Side-chain changes in a minibinder against a DUF4142 domain-containing protein

The target is a DUF4142 domain-containing protein from Hyphomicrobiales, or possibly one domain of it: MSRTPHLPRLATAAVLALGIAAGPMPLAAQPQTQPPTQAPVTGSLSGTAFVEQAGTSGLFEIEAAKLARDKSTSSAIRAFADEMIKDHQAMAADLKAATGQARGEFTLPGQLTPTRQTLMDRLTAEPKGAGFDRLYVETQIQAHRAAVGIFTAYASDGDQTALRAFAERYVPLLQTHLDHALALKG

The starting design is an 87-residue helical minibinder: DDEEELEEEAKKIIKELMEAADRLAKGEDKEENMAKIKELVSKLKELEKKSPNIVEPTFERDEDGNKIPISVLPILEFFLSLFKAAR

This is the structural model for those sequences.
């Protein structure tokens, strides 16, 4: 009878998102060029989990930024939102390309995880104005902190070479996005 | 009670996990923080075996009474999902 009602359960949501990827993926050319026959697991972190997290994060960023372009009256926030749409669309295209180079079958997510859907719902419900602006900026700070951590971890210990290269490529951009969001807060 | 003790242990581990994930996100001591994260996740897995609902996302308050931010959940969710596939 011993539920622990005060303790969070992390189980929740499969992490999913939309895939559009573009970018210089250094698929380090192996001298043998044997695409499907070798499945070296180079690290312990699941590429499936990474693709789900990276994909759903990108979908969230694009949709949240579209909302910010509509609801924010701050030119700085709208410029940031334009940056988010452009960069995360490019990252999504690169992610898709990277999954095509990875060993195995990877399904790019088509919808937000429950956790990210909850954040999106809060943004949607927030009235246009300063309250929306504060919520959007805070959300962007925390989403990009998560993304930097996720990409850094996967680049370090991920199990798919092509996906590790993708993650490593984009850590600096995600850090730049975080810095820009922090500057908007003040 | 044993549940309260496990709950307090889980909260402490989750707090340390969030701190290590934050340092990793800042690019600080990458190898050390990855190792710390793996250790903490392993501890949470052991606690979950003893009480299957001990690790659950919530908007409950931390030890200081502050609500745990919902944005931290994606970091925890990711790291836990990465280690769930241990065979």
């Amino acid at each position: 009878m011993s539920r622990t009602p005060h303790l969070p359960r992390l189980a929740t949501a499969a992490v999913l998102a939309l895939g559009i990827a573009a970018g210089p993926m250094p698929l380090a050319a192996q001298p043998q060029t044997q695409p499907p026959t070798q499945a070296p697991v180079t690290g312990s972190l699941s590429g499936t989990a990474f693709v789900e997290q990276a994909g759903t994060s990108g979908l969230f960023e694009i949709e949240a930024a579209k909302l910010a372009r509509d609801k924010s009256t701050s030119s700085a926030i709208r410029a940031f939102a334009d940056e988010m749409i452009k960069d995360h669309q490019a990252m999504a295209a690169d992610l898709k390309a990277a999954t095509g180079q990875a060993r195995g079958e990877f399904t790019l997510p088509g919808q937000l995880t429950p956790t990210r859907q909850t954040l999106m719902d809060r943004l949607t419900a927030e009235p246009k104005g300063a309250g929306f602006d504060r919520l959007y900026v805070e959300t962007q700070i925390q989403a990009h902190r998560a993304a930097v951590g996720i990409f850094t971890a996967y680049a370090s210990d991920g199990d798919q070479t092509a996906l590790r290269a993708f993650a490593e490529r984009y850590v600096p951009l995600l850090q730049t996005h975080l810095d820009h969001a922090l500057a908007l807060k003040g | 009670d044993d549940e309260e003790e496990l709950e307090e242990e889980a909260k402490k581990i989750i707090k340390e996990l969030m701190e290590a994930a934050d340092r990793l996100a800042k690019g600080e001591d990458k190898e050390e923080n990855m190792a710390k994260i793996k250790e903490l996740v392993s501890k949470l897995k052991e606690l979950e075996k003893k009480s299957p609902n001990i690790v659950e996302p919530t908007f409950e308050r931390d030890e200081d009474g502050n609500k745990i931010p919902i944005s931290v959940l994606p970091i925890l969710e990711f790291f836990l999902s990465l280690f769930k596939a241990a065979r």

The site is a largely helical surface of the target, formed by S44 to S57, T113 to R122 and L135 to D157, with Q175 and L178 nearby. All structures and binding outcomes described here come from computation, and none has been measured. Each variant is compared with the parent, the best design up to that point. The starting design, which has no reliably predicted position on the target, is the first parent.

A25E, in binder helix 1, is predicted to bind worse. A small methyl group gives way to an acid, but neither design docks convincingly, so contacts cannot explain the decline.

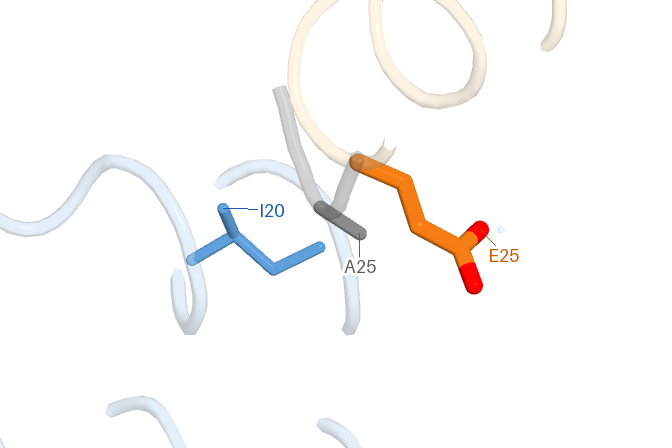
A25E near target I20, with the old binder laid onto the new pose, the old side chain gray, the new one orange and target residues blue. In every panel, a dashed line is a polar contact in that particular model; the text goes by what most predictions agree on, which may be fewer bonds.

T58A, in helix 3, leaves predicted binding about the same. The placement stays uncertain with or without the threonine's hydroxyl group, and the parent is retained.

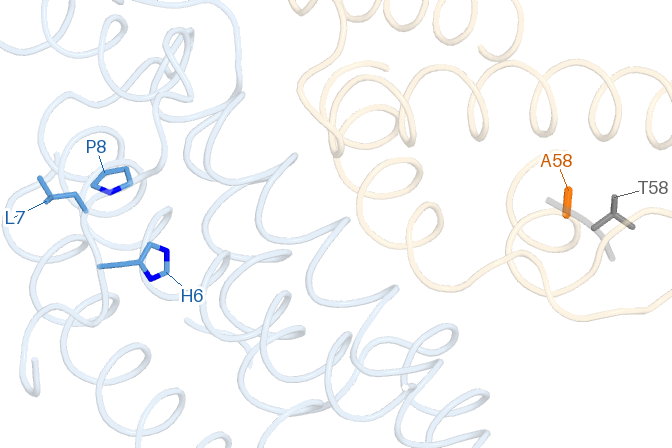
T58A with target H6, L7 and P8.

A25E + E77N + F78R is expected to be a weaker binder. Besides adding the acid in helix 1, it removes a charge and replaces an aromatic ring with arginine in helix 4. With no dependable pose, the loss cannot be traced to any one mutation.

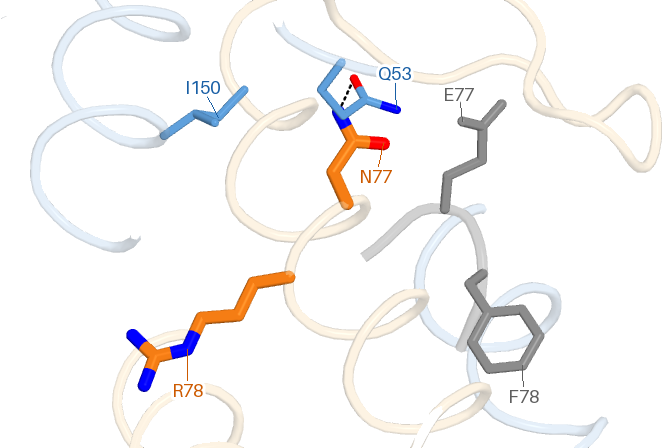
F78R and E77N with target Q53 and I150, the old binder laid onto the new pose.

P57K is predicted to bind far better and becomes the parent. The binder now has a defined pose, although its new lysine makes no consistent contact with the target. Proline lacks a backbone amide hydrogen and restricts helical geometry, so removing it from helix 3 may help indirectly, through the binder's own fold.

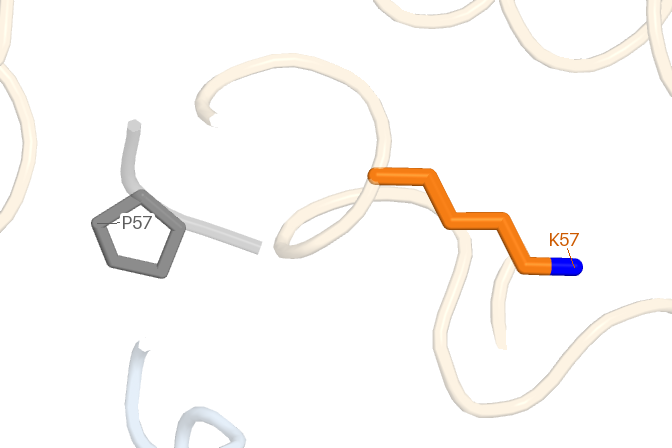
P57K, with the old binder laid onto the new pose and no target residue near enough to be drawn.

With L82V, in helix 4, predicted binding is far worse. The leucine rests against target L45, F50 and Y154, whereas the shorter valine reaches only L45. The pose moves, binder D22 loses its packing and salt bridge with target R145, and binder A25 leaves target V148. In this parent, the leucine's reach into a hydrophobic patch appears to hold helix 1 in place as well.

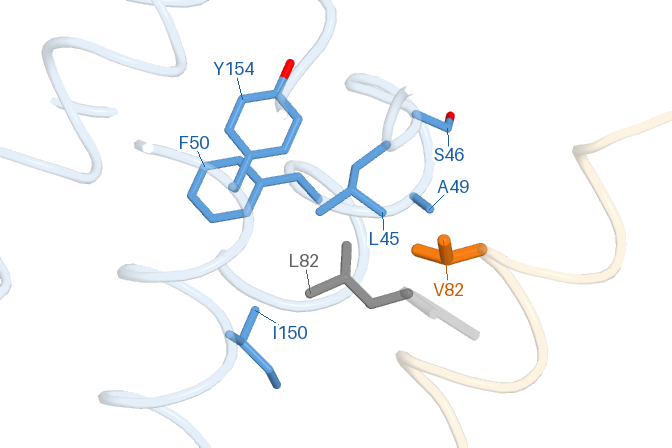
L82V with target L45, S46, A49, F50, I150 and Y154.

M18Q + A85S + A86Q is expected to be a much weaker binder. Each new side chain forms a hydrogen bond: Q18, replacing a methionine that only grazed target Q142, bonds to that residue, while loop residues S85 and Q86 bond to target S46 and the backbone of target S44. However, the binder shifts, and its P74, I75 and F78 lose contact with target R116, Q142 and A54, respectively. Peripheral hydrogen bonds, which compete with water, probably compensate poorly for disturbed central packing.

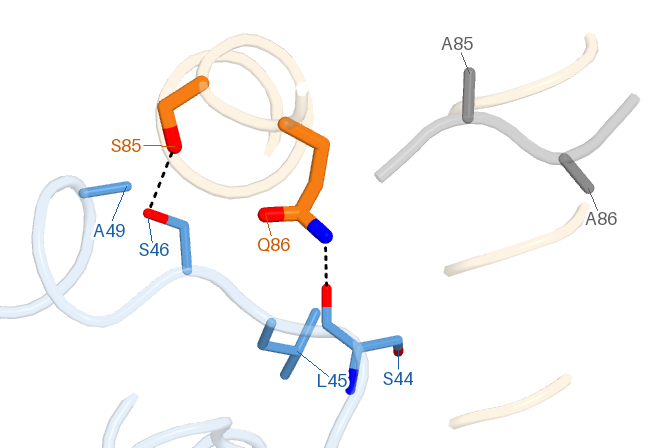
A86Q and A85S with target S44, L45, S46 and A49, the old binder laid onto the new pose.

F78Q is predicted to bind far better and is carried forward. The phenylalanine lay against target F50, Q53, A54 and I150. Glutamine keeps the packing on Q53 and I150 and adds hydrogen bonds to the Q53 backbone, S57 and R116. The pose adjusts, bringing binder A25, S71 and P74 against target R145, E138 and A143, respectively, while binder E77 gives up contacts with target Q53 and T115. The pocket looks hydrophobic but holds polar groups that an amide can satisfy and a ring cannot.

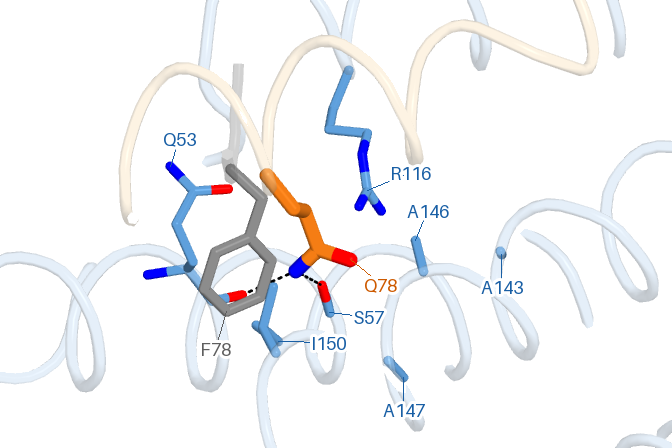
F78Q with target Q53, S57, R116, A143, A146, A147 and I150.

E19K + S81K + L82V is expected to be a stronger binder, and all three mutations pass into the parent. Position 19 has no stable target contact with either charge. K81 loses the serine's hydrogen bond to target Q53 but still lies against it. V82 gives up target L45 and F50, keeps A49 and I150, and adds Q53. Elsewhere, binder L73 gains target L119, while binder S71 and F83 lose target T139 and L45. No single mutation can take the credit. Valine was costly earlier, so its effect probably depends on neighbours such as Q78 and K81, or the other mutations outweigh it.

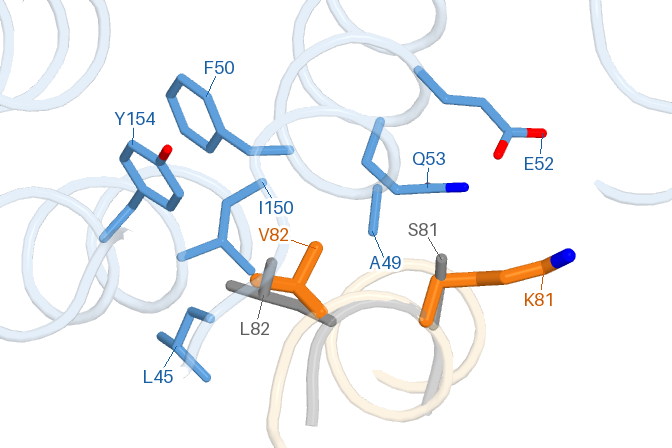
L82V and S81K with target L45, A49, F50, E52, Q53, I150 and Y154.

The reversion Q78F makes predicted binding far worse. The ring packs broadly on target F50, Q53, A54, I150 and F151, but the hydrogen bonds to the Q53 backbone and S57 disappear. Binder S71 and L73 also lose target E138 and L119. Glutamine thus wins in two backgrounds, which suggests that polar pairing matters more here than added hydrophobic surface.

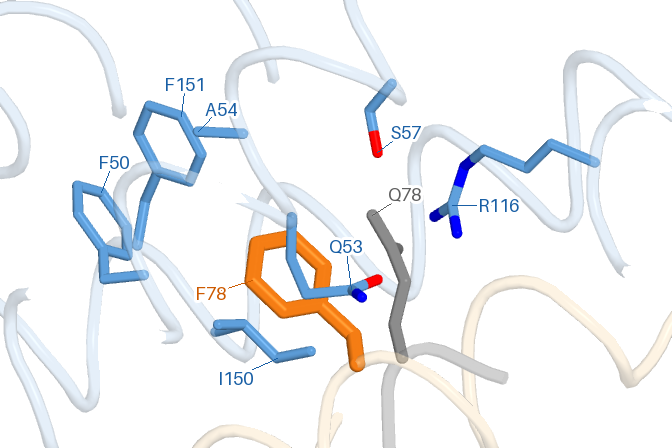
Q78F with target F50, Q53, A54, S57, R116, I150 and F151.

Q78D is predicted to bind worse, though the drop is smaller than with phenylalanine. Aspartate hydrogen-bonds to target Q53, forms a salt bridge with R116 and still touches I150. It lacks glutamine's bond to S57 and its packing on Q53 and A146, and binder L73 again leaves target L119. Polarity alone seems insufficient, since glutamine is longer and can both donate and accept hydrogen bonds.

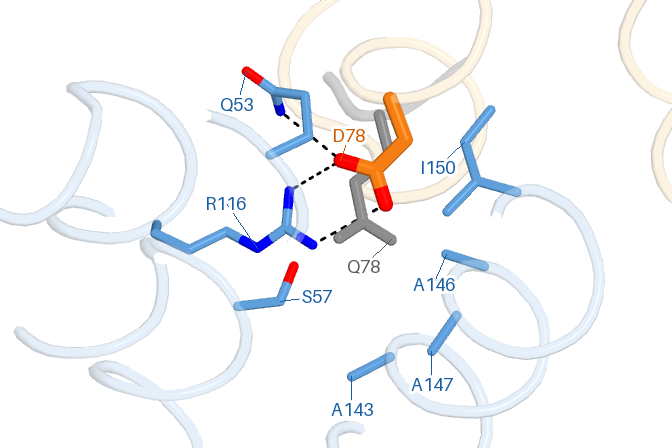
Q78D with target Q53, S57, R116, A143, A146, A147 and I150.

L73R yields what is expected to be a much weaker binder. Leucine contacts target T115 and L119, but arginine keeps only T115. Neighbouring binder P74 moves from target L119 and A143 to T115, and binder S71 loses target E138. A charged side chain probably suits L119 poorly, particularly with target R116 and R122 close by.

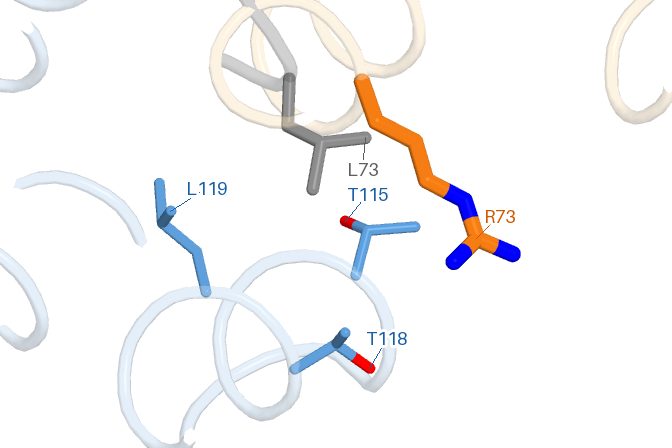
L73R with target T115, T118 and L119.

V72P + P74I + K81S is predicted to bind far worse. P72 loses the valine's marginal contact with target Q142. I74 keeps target L119 and A143 and adds Q142, and S81 regains its hydrogen bond to target Q53. Meanwhile binder D22, S71 and L73 lose packing on target R145, E138 and T115. Moving a proline within helix 4 may alter its backbone, but the mutations are not tested separately.

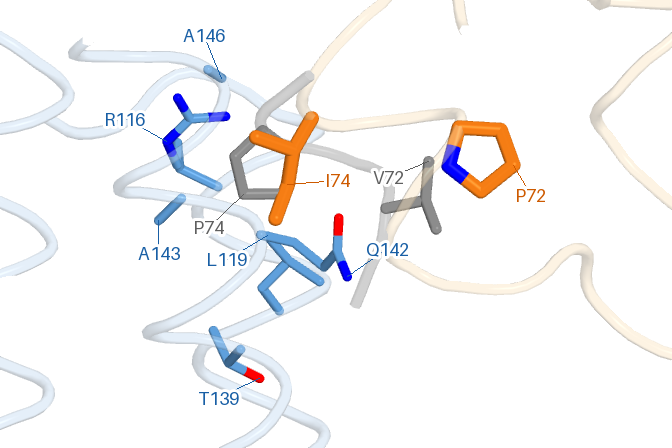
P74I and V72P with target R116, L119, T139, Q142, A143 and A146.

For I70L + E77F + K84S, the prediction is a much weaker binder. L70 retains target L119 and R122 and adds T118. E77 had a salt bridge with target R116, a hydrogen bond to T113 and packing on Q53, T113 and T115, of which phenylalanine keeps only the T115 contact. S84 loses the lysine's contacts with target S44 and L45. The losses at 77 and 84 are plausible causes, although neither is isolated.

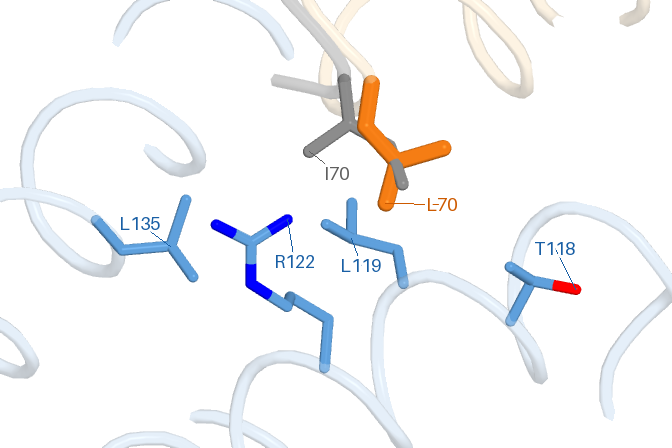
I70L with target T118, L119, R122 and L135.

A25V + F79Q + K81E is predicted to bind far worse, and no longer has a reliable pose. In the parent, A25 fits against target R145 and V148 with its backbone bonded to Q175, F79 covers target A146 and I150, and K81 lies along target Q53. Crowding at 25, lost hydrophobic cover at 79 and charge reversal at 81 could each contribute.

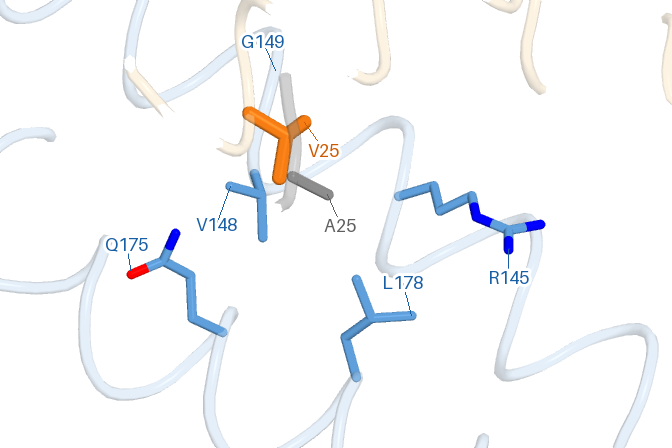
A25V with target R145, V148, G149, Q175 and L178.

K81I is expected to be a far weaker binder. Both side chains pack on target Q53, so the local contacts do not explain the difference. Binder V82 gains target L45, but binder A25 and L73 lose target R145 and L119. Lysine's flexibility, or its charge near target E52, may help seat the helix, though no salt bridge is seen.

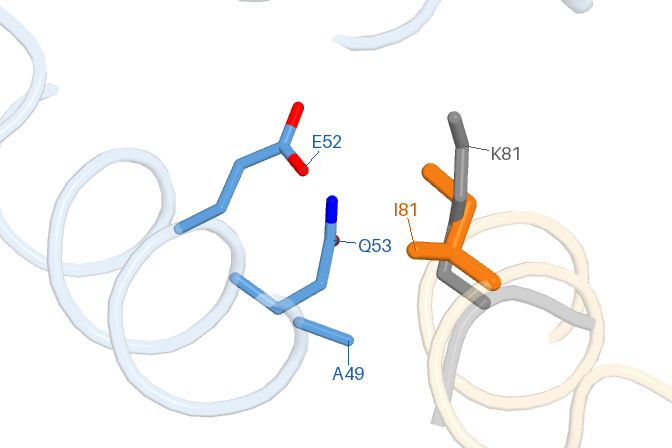
K81I with target A49, E52 and Q53.

The best design carries E19K + P57K + F78Q + S81K + L82V, has a confidently modelled interface and is predicted to bind far better than the start: DDEEELEEEAKKIIKELMKAADRLAKGEDKEENMAKIKELVSKLKELEKKSPNIVEKTFERDEDGNKIPISVLPILEQFLKVFKAAR

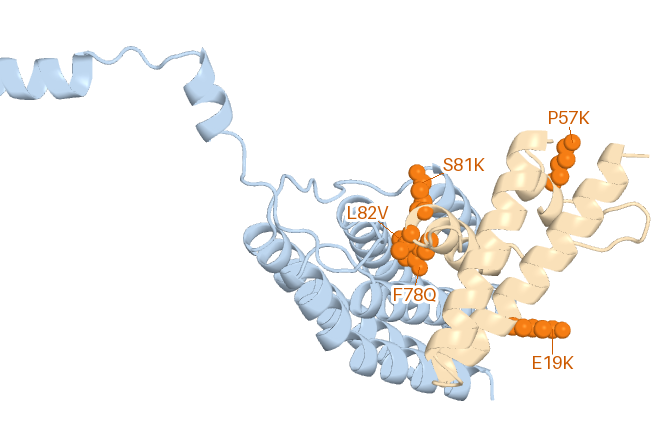
The final complex, with the target pale blue, the binder pale orange and side chains that differ from the start as orange spheres.

The predictions favor an interface carried by binder helix 4. The clearest preference is for glutamine at 78, hydrogen-bonded to target S57 and the Q53 backbone, over either an aromatic ring or a short acid. Leucine is preferred to arginine at 73, where it joins binder I70 and P74 around target L119, a contact that many weaker variants lose. Lysine is preferred to isoleucine at 81. Position 82 holds an aliphatic residue, with valine succeeding only in the company of Q78, K81 and K19.

Other features of the best model have less direct support. Binder I75, F79 and F83 provide hydrophobic cover along target A146, I150 and A153, and the small A25 fits against target R145 and V148. Binder D22, K38 and E77 form salt bridges with target R145, D157 and R116, respectively, and binder K84 rests on target S44 and L45. The predictions weigh against proline at binder position 57, even though that position lies off the interface, and against gaining peripheral hydrogen bonds at the expense of packing along helix 4.